# Minibinder design against a Streptococcus lantibiotic dehydratase C-terminal domain-containing protein

Target sequence: MWESFQIYTDNPKFFFDNLGNLISSNKNFKDSFFFTQYYDAYGYHIRFRFNKHKKIFYNWINDNKFTYLKSIYDPDVIRYGDNNVQYEFFSMKTCYFIVSNNILSNLESRLSYAFELIILLVESFNVNNKQFFAKYIKFWGDSFKYINTNLKDIEYTNVTKNVMTKSHYVEICNLISDMDIENKEKMCFYFIHLTLNRLCFNIRDEITIINAVKNLEV

Starting binder: GFEDLFDVLLEMIMNAHLDFEEKQELLEEVDPLLERLHELIQELARVGSSDSEEREELIEEIEEIYEEIMRMYEEFQRRHHGHHGGGIEDDTA

Here is the predicted structure of the unmutated complex.
């Protein structure tokens, strides 16, 4: 059974750094938690969810005096269908890697992980890259054409740092290969969006990053 | 800042219990209001703090647009999933 906390903070860096200290690369925390970033009427918050080590996570949350609301984890069966378990494992594996490897510590690491994961997901879901990226950009761009004014000259060709380990790459590949998916493009879209969210990118950043990945093929 | 209102609205739509095509339909329905919201936020940035009456009028219109988008979101979810309150039910404590 999943526990869910909405952590309201004006300092998400402190939350994630503190989570990193708690985990301290301890593999016993793998497959035990995931998070998403969300906005509601009370403002920005982190939806932090865990299914193991509950006493440890409860004590950690309270000892750090995080402002929170307890919530119910409501799995999005409409979005993921029969693949909700794979979504949860994807979320746990990527969140653990991001936190335990300090990916959020600087923009270069965040972008490097984003690029590597987007390419991995497009390949693993076996979508048509050119068509997929065009549809991705159109989904957001058609609705928010003024958001694209934040597209700056981002030359990701100079970001050559490989942050993803082989074992992490393989575990994501295996997870996706086990999925029974009728709509691969839709699922790939959701997994990319969730990952960029977990890397602290907003939707304007997301569009910029997808454009940059698209241009790498040219 | 007022850019947070955009983030609120966009993430709410993305996290709604709607399928992909329904999310696109909702985005298309609210798009004129999102465009107006963007224009108002830009105008508010141009006005500055020294013109308090014009600034207050812009803030009021921004709030009205935000509330209308929220109303459309809730009605859209009701039409497609009956009484599924979405974010409101997630916020109850």
């Amino acid at each position: 059974m999943w526990e869910s906390f909405q952590i309201y903070t004006d300092n998400p860096k402190f939350f994630f750094d503190n989570l990193g200290n708690l985990i301290s690369s301890n593999k016993n925390f793998k497959d035990s938690f995931f998070f998403t970033q969300y906005y509601d009427a009370y403002g920005y918050h982190i939806r932090f969810r865990f299914n193991k080590h509950k006493k440890i996570f409860y004590n950690w949350i309270n000892d750090n005096k995080f402002t929170y609301l307890k919530s119910i984890y409501d799995p999005d069966v409409i979005r993921y269908g029969d693949n909700n378990v794979q979504y949860e494992f994807f979320s746990m594996k990527t969140c653990y890697f991001i936190v335990s490897n300090n990916i959020l510590s600087n923009l270069e690491s965040r972008l490097s992980y984003a690029f590597e994961l987007i390419i991995l997901l497009v390949e693993s879901f076996n979508v048509n890259n050119k068509q997929f990226f065009a549809k991705y950009i159109k989904f957001w761009g058609d609705s928010f054409k003024y958001i694209n004014t934040n597209l700056k000259d981002i030359e990701y060709t100079n970001v050559t740092k490989n942050v993803m380990t082989k074992s992490h790459y393989v575990e994501i590949c295996n997870l996706i290969s086990d999925m029974d998916i009728e709509n691969k493009e839709k699922m790939c879209f959701y997994f990319i969006h969730l990952t960029l969210n977990r890397l602290c990118f907003n939707i304007r950043d997301e569009i910029t990053i997808i454009n940059a990945v698209k241009n790498l093929e040219v | 800042g007022f850019e947070d209102l955009f983030d609120v609205l966009l993430e709410m739509i993305m996290n709604a219990h709607l399928d992909f095509e329904e999310k696109q339909e909702l985005l298309e329905e609210v798009d004129p209001l999102l465009e107006r919201l963007h224009e108002l936020i830009q105008e508010l940035a141009r006005v500055g703090s020294s013109d308090s009456e014009e600034r207050e009028e812009l803030i009021e219109e921004i709030e009205e647009i935000y509330e209308e988008i929220m109303r459309m979101y809730e009605e859209f979810q009701r039409r497609h999933h009956g009484h599924h309150g979405g974010g409101i039910e997630d916020d109850t404590a």

Every structure and outcome here was predicted by computation, and nothing was measured.

## Round 1: Q24Y, E35Q, H38F

Together, Q24Y, E35Q and H38F were disfavored by the calculation. All lay in binder helix 2, where Q24 had rested against target F139, H38 had packed on target Y146, and E35 had hydrogen-bonded to that same tyrosine. The variant could not be placed reliably, leaving the cause unclear, and the starting design remained the current lead.

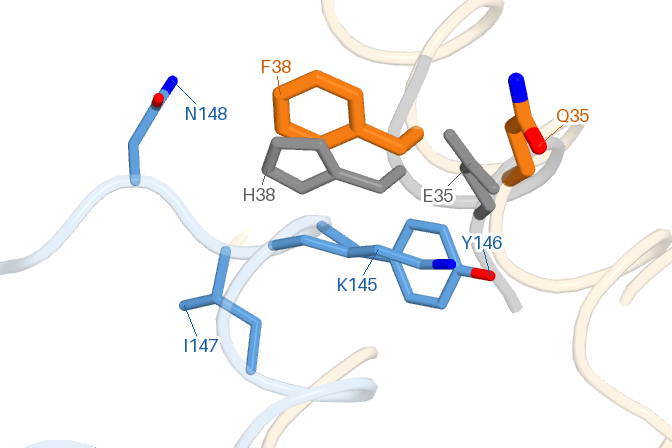
E35Q and H38F near target Y146, with old side chains in gray, new ones in orange and target residues in blue. Dashes in these pictures mark polar contacts in a single prediction; the text follows the consensus of the predictions, so the two can differ.

## Round 2: E35K

The calculation favored E35K, which became the current lead. Lysine in helix 2 kept the packing on target Y146 but gave up glutamate's hydrogen bond, and binder D31 bonded to the tyrosine instead. Lysine's long aliphatic stem may suit the aromatic ring, with the neighboring aspartate serving as its polar partner.

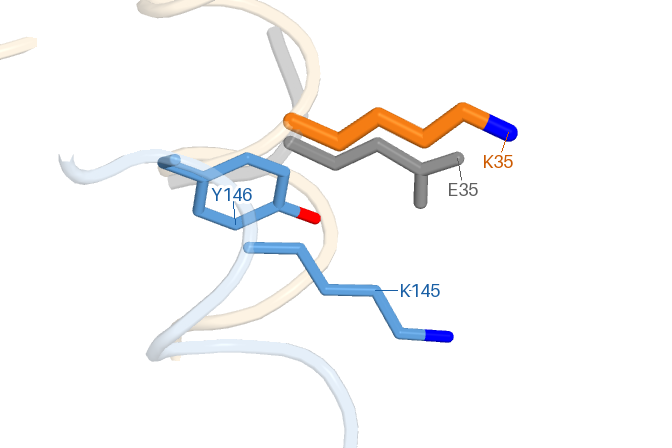
E35K beside target K145 and Y146.

## Round 3: E11V

E11V, in helix 1, was disfavored and set aside. Glutamate had hydrogen-bonded to target H193, whereas valine packed on target Y38. Binder D7 also moved from target Y39 to N202 and I203, and binder D31 lost its bond to target Y146. The new nonpolar contact probably could not compensate for the missing polar side chain.

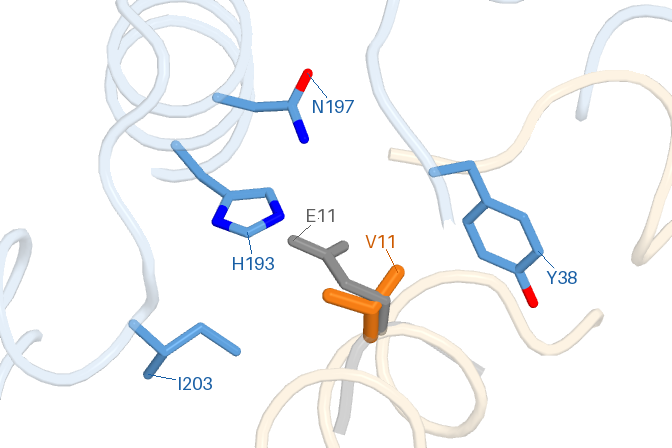
E11V among target Y38, H193, N197 and I203.

## Round 4: V8H

V8H was favored by the calculation and carried forward. Valine in helix 1 had simply packed on target Y39. Histidine kept that contact, reached target D40 and hydrogen-bonded to the Y39 backbone, so a ring capable of both packing and bonding plausibly suited this spot. At the binder's tail, A93 also met target Y87.

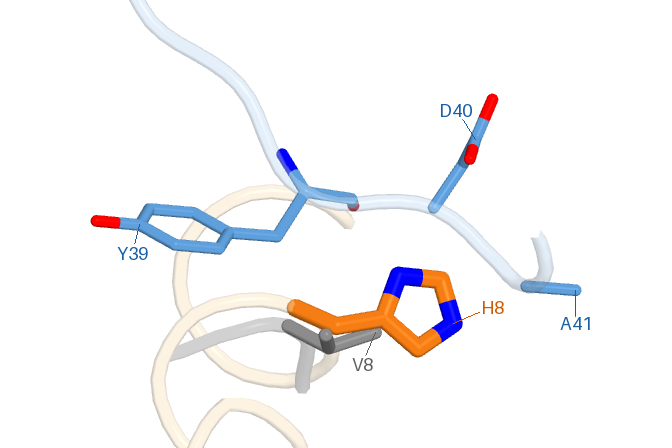
V8H next to target Y39, D40 and A41.

## Round 5: L27K, E28Q

Pairing L27K with E28Q in helix 2 gave a favored design, and both entered the current lead. Leucine had packed on target F139 and W140. Lysine left F139 but stayed against W140, hydrogen-bonding to its backbone and to target S143. Binder position 28 had no lasting target contact before or after. Meanwhile, binder D7 traded target Y39 for N202 and a bond to the I203 backbone. The new bonds may have helped, but neither substitution was tested alone.

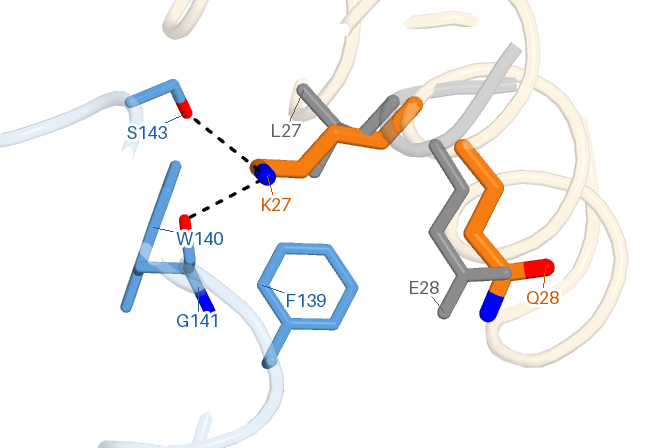
L27K and E28Q with target F139, W140 and S143.

## Round 6: Q24E

The calculation strongly disfavored Q24E, and glutamine stayed. Both side chains packed from helix 2 onto target F139, but hydrogen bonds disappeared between binder N15 and target R79 and between binder K27 and target S143, which binder D31 took over. A negative charge may be costly against an aromatic ring, although the contacts did not fully explain so large a drop.

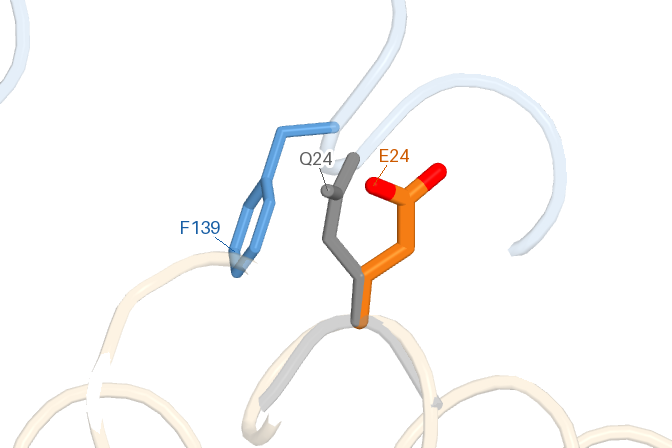
Q24E against target F139.

## Round 7: D4E, F20Y

D4E with F20Y was heavily disfavored, and neither was kept. In helix 1, D4 had lain against target Y39, while F20 in helix 2 had nestled among target F139, K186, F189 and Y190. No dependable binding arrangement emerged. An added hydroxyl might fit that largely nonpolar site poorly, but the longer acid at position 4 could also have been responsible.

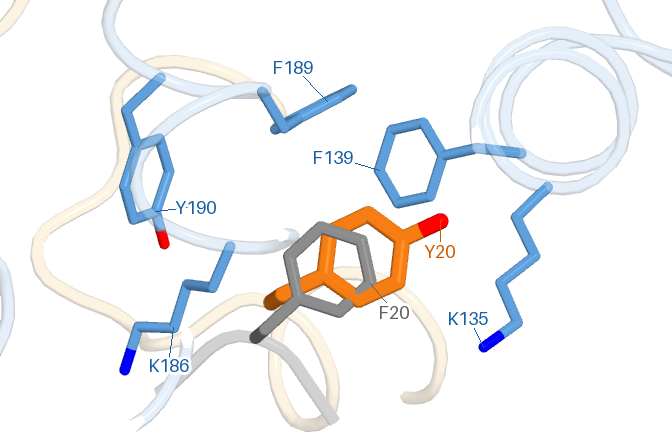
F20Y among target F139, K186, F189 and Y190.

## Round 8: N15Q

N15Q was neither favored nor disfavored, so the current lead retained asparagine. Both amides packed from helix 1 onto target Y38. The variant still hydrogen-bonded to target R79, now through backbone, while binder E11 lost contact with target I203. The position apparently tolerated the extra length without benefiting from it.

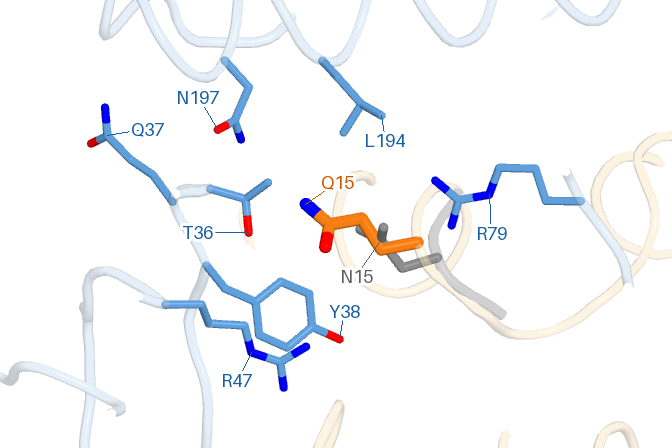
N15Q near target Y38 and R79.

## Round 9: D7N, K27L, D90P

The combination of D7N, K27L and D90P was favored, making it the current lead. N7 in helix 1 preserved aspartate's packing on target I147 and N202 and its bond to the I203 backbone, now without a charge. The restored L27 exchanged lysine's hydrogen bonds for packing on target F139, W140 and S143. In the tail, D90 had grazed target R47, and proline only brushed target D74.

Elsewhere, binder D31 bonded to target S143, and binder L10 regained target I147. Better nonpolar packing, with D31 satisfying the serine, could explain the gain, though no single substitution could be credited.

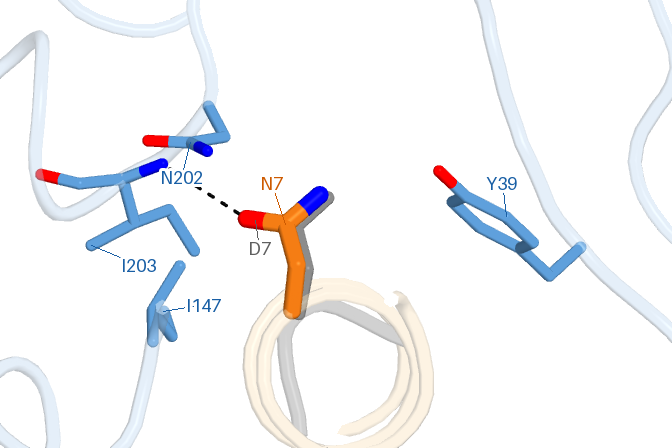
D7N beside target I147, N202 and I203.

## Round 10: D4I, L10N

D4I and L10N, both in helix 1, were strongly disfavored as a pair and discarded. D4 had touched target Y39, and L10 had sat among target W140, S143, I147 and I203. The variant yielded no trustworthy placement. Putting a polar amide into that hydrophobic patch was a plausible cause, but its effect could not be separated from that of D4I.

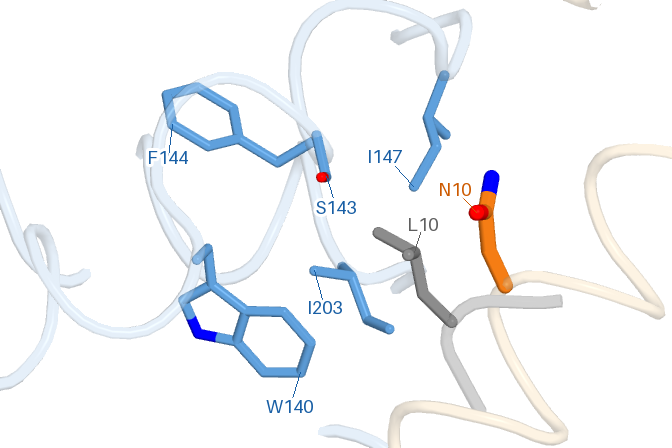
L10N near target W140, I147 and I203, with the variant laid onto the earlier design's pose.

## Round 11: F6H, E11I, L18P

Making F6H, E11I and L18P together produced a design the calculation strongly disfavored, leaving the current lead unchanged. In helix 1, H6 packed on target Y146 as phenylalanine had. I11 packed on target Y38, Y39 and I203 but lacked glutamate's bonds to H193 and N197. In the following loop, L18 had only skimmed target I78, whereas proline pressed on I78 and R79, with a backbone bond to target Y190.

The binder shifted, breaking the bonds from its M14 and N15 to target R79 and the salt bridge from its E21 to target K186. These polar losses probably outweighed the added packing, whichever substitution drove them.

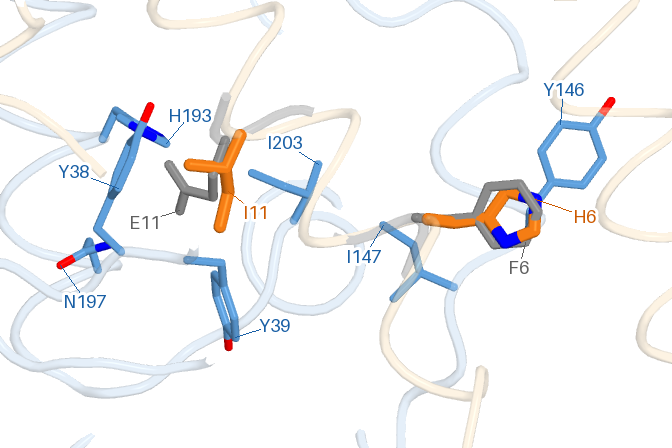
E11I and F6H with target Y38, Y146, H193 and N197.

## Round 12: D91S

The calculation showed no real preference for D91S, and it was not adopted. In the binder's tail, aspartate had faintly contacted target I72 and D74, and serine just as faintly contacted R47 and D76. Binder H8 recovered a bond to the target Y39 backbone without evident benefit. This tail position seemed to contribute little.

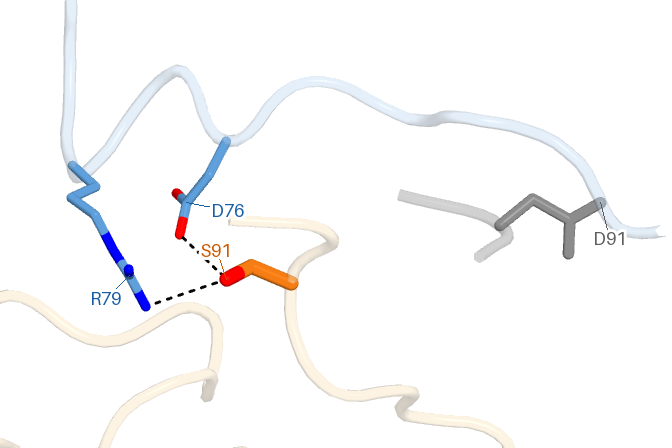
D91S near target D76 and R79, with the old binder laid onto the new pose.

## Round 13: E11F

E11F was disfavored by the calculation, so glutamate remained. The ring packed on target Y38 and Y39 at the expense of the bonds to H193 and N197. Binder N7 also left target I147, N202 and I203 for Y39, and binder D31 came near the like-charged target D142. As with valine and isoleucine, packing appeared a poor substitute for hydrogen bonding at position 11.

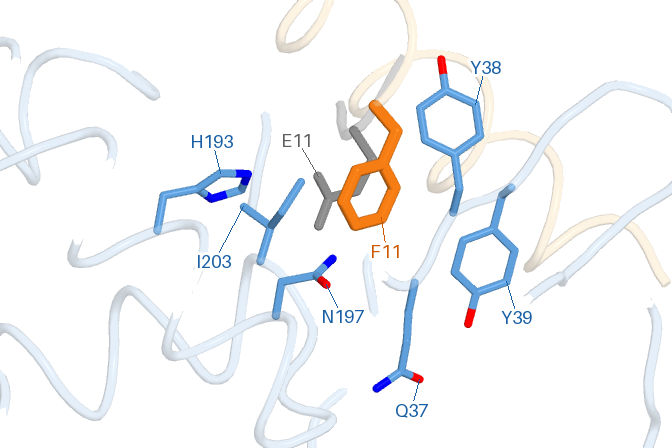
E11F among target Y38, Y39, H193 and N197.

## Round 14: L18G, F20N, T92I

The calculation disfavored L18G, F20N and T92I in combination, and none was retained. N20 still touched target F139 and F189 and hydrogen-bonded to Y190, but no longer packed on K186 or Y190. Loop position 18 remained peripheral, and tail position 92 formed no persistent contact. The binder moved, losing its M14 backbone bond to target R79 and its E21 salt bridge to target K186. Either removing the aromatic ring or loosening the loop with glycine might have caused this.

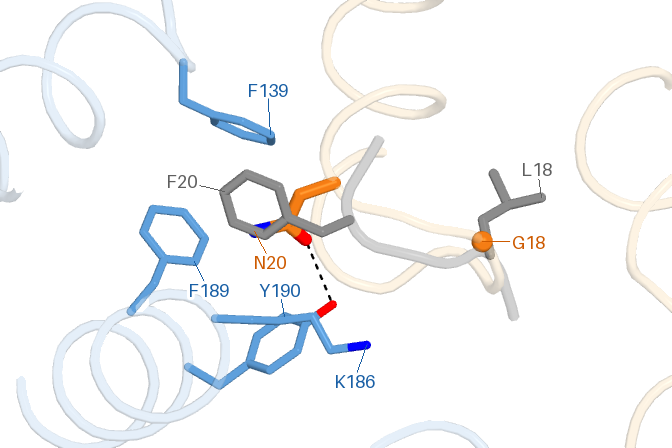
F20N and L18G near target F139, K186, F189 and Y190.

## Round 15: N7T

N7T was disfavored and dropped. Asparagine in helix 1 had packed on target I147 and N202 and bonded to the I203 backbone, while threonine met only target Y39. Binder F20 also lost contact with target Y190. The shorter, branched side chain probably could not reach the backbone site available to aspartate and asparagine.

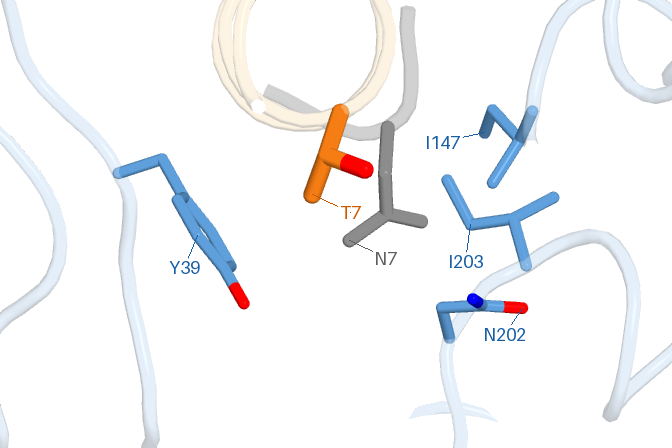
N7T with target Y39, I147, N202 and I203.

## Final design

The best design came from round 9 and was strongly favored over the start, with a confidently predicted interface. It carried D7N, V8H, E28Q, E35K and D90P, with position 27 back to leucine.

Final binder: GFEDLFNHLLEMIMNAHLDFEEKQELLQEVDPLLKRLHELIQELARVGSSDSEEREELIEEIEEIYEEIMRMYEEFQRRHHGHHGGGIEPDTA

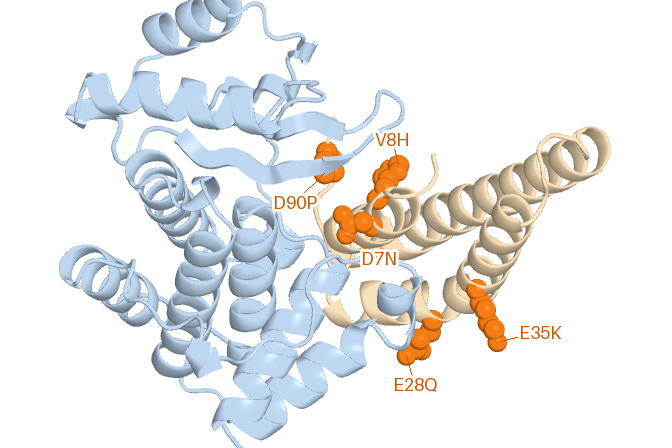
The final complex, with the target in pale blue, the binder in pale orange and side chains that differ from the start as orange spheres.

## What the target wants

The predictions favored a hydrophobic center, with binder L10, M14, F20 and L27 covering the surface formed by target F139, W140, I147, F189, Y190 and I203. That preference rested on contacts and combined substitutions, and lysine was also accommodated at position 27.

Around this center, the models preferred specific polar partners: binder E11 for target H193 and N197, and asparagine or aspartate at binder position 7 for the target I203 backbone. They also favored binder H8 against target Y39, neutral Q24 against target F139, and K35 against target Y146. Either amide served at binder position 15, and the tail's contacts looked marginal.

The calculations argued against nonpolar residues at binder position 11, threonine at 7 and glutamate at 24. More tentatively, they discouraged polar groups at 10 or 20 and changes that displaced the binder from target R79 and K186.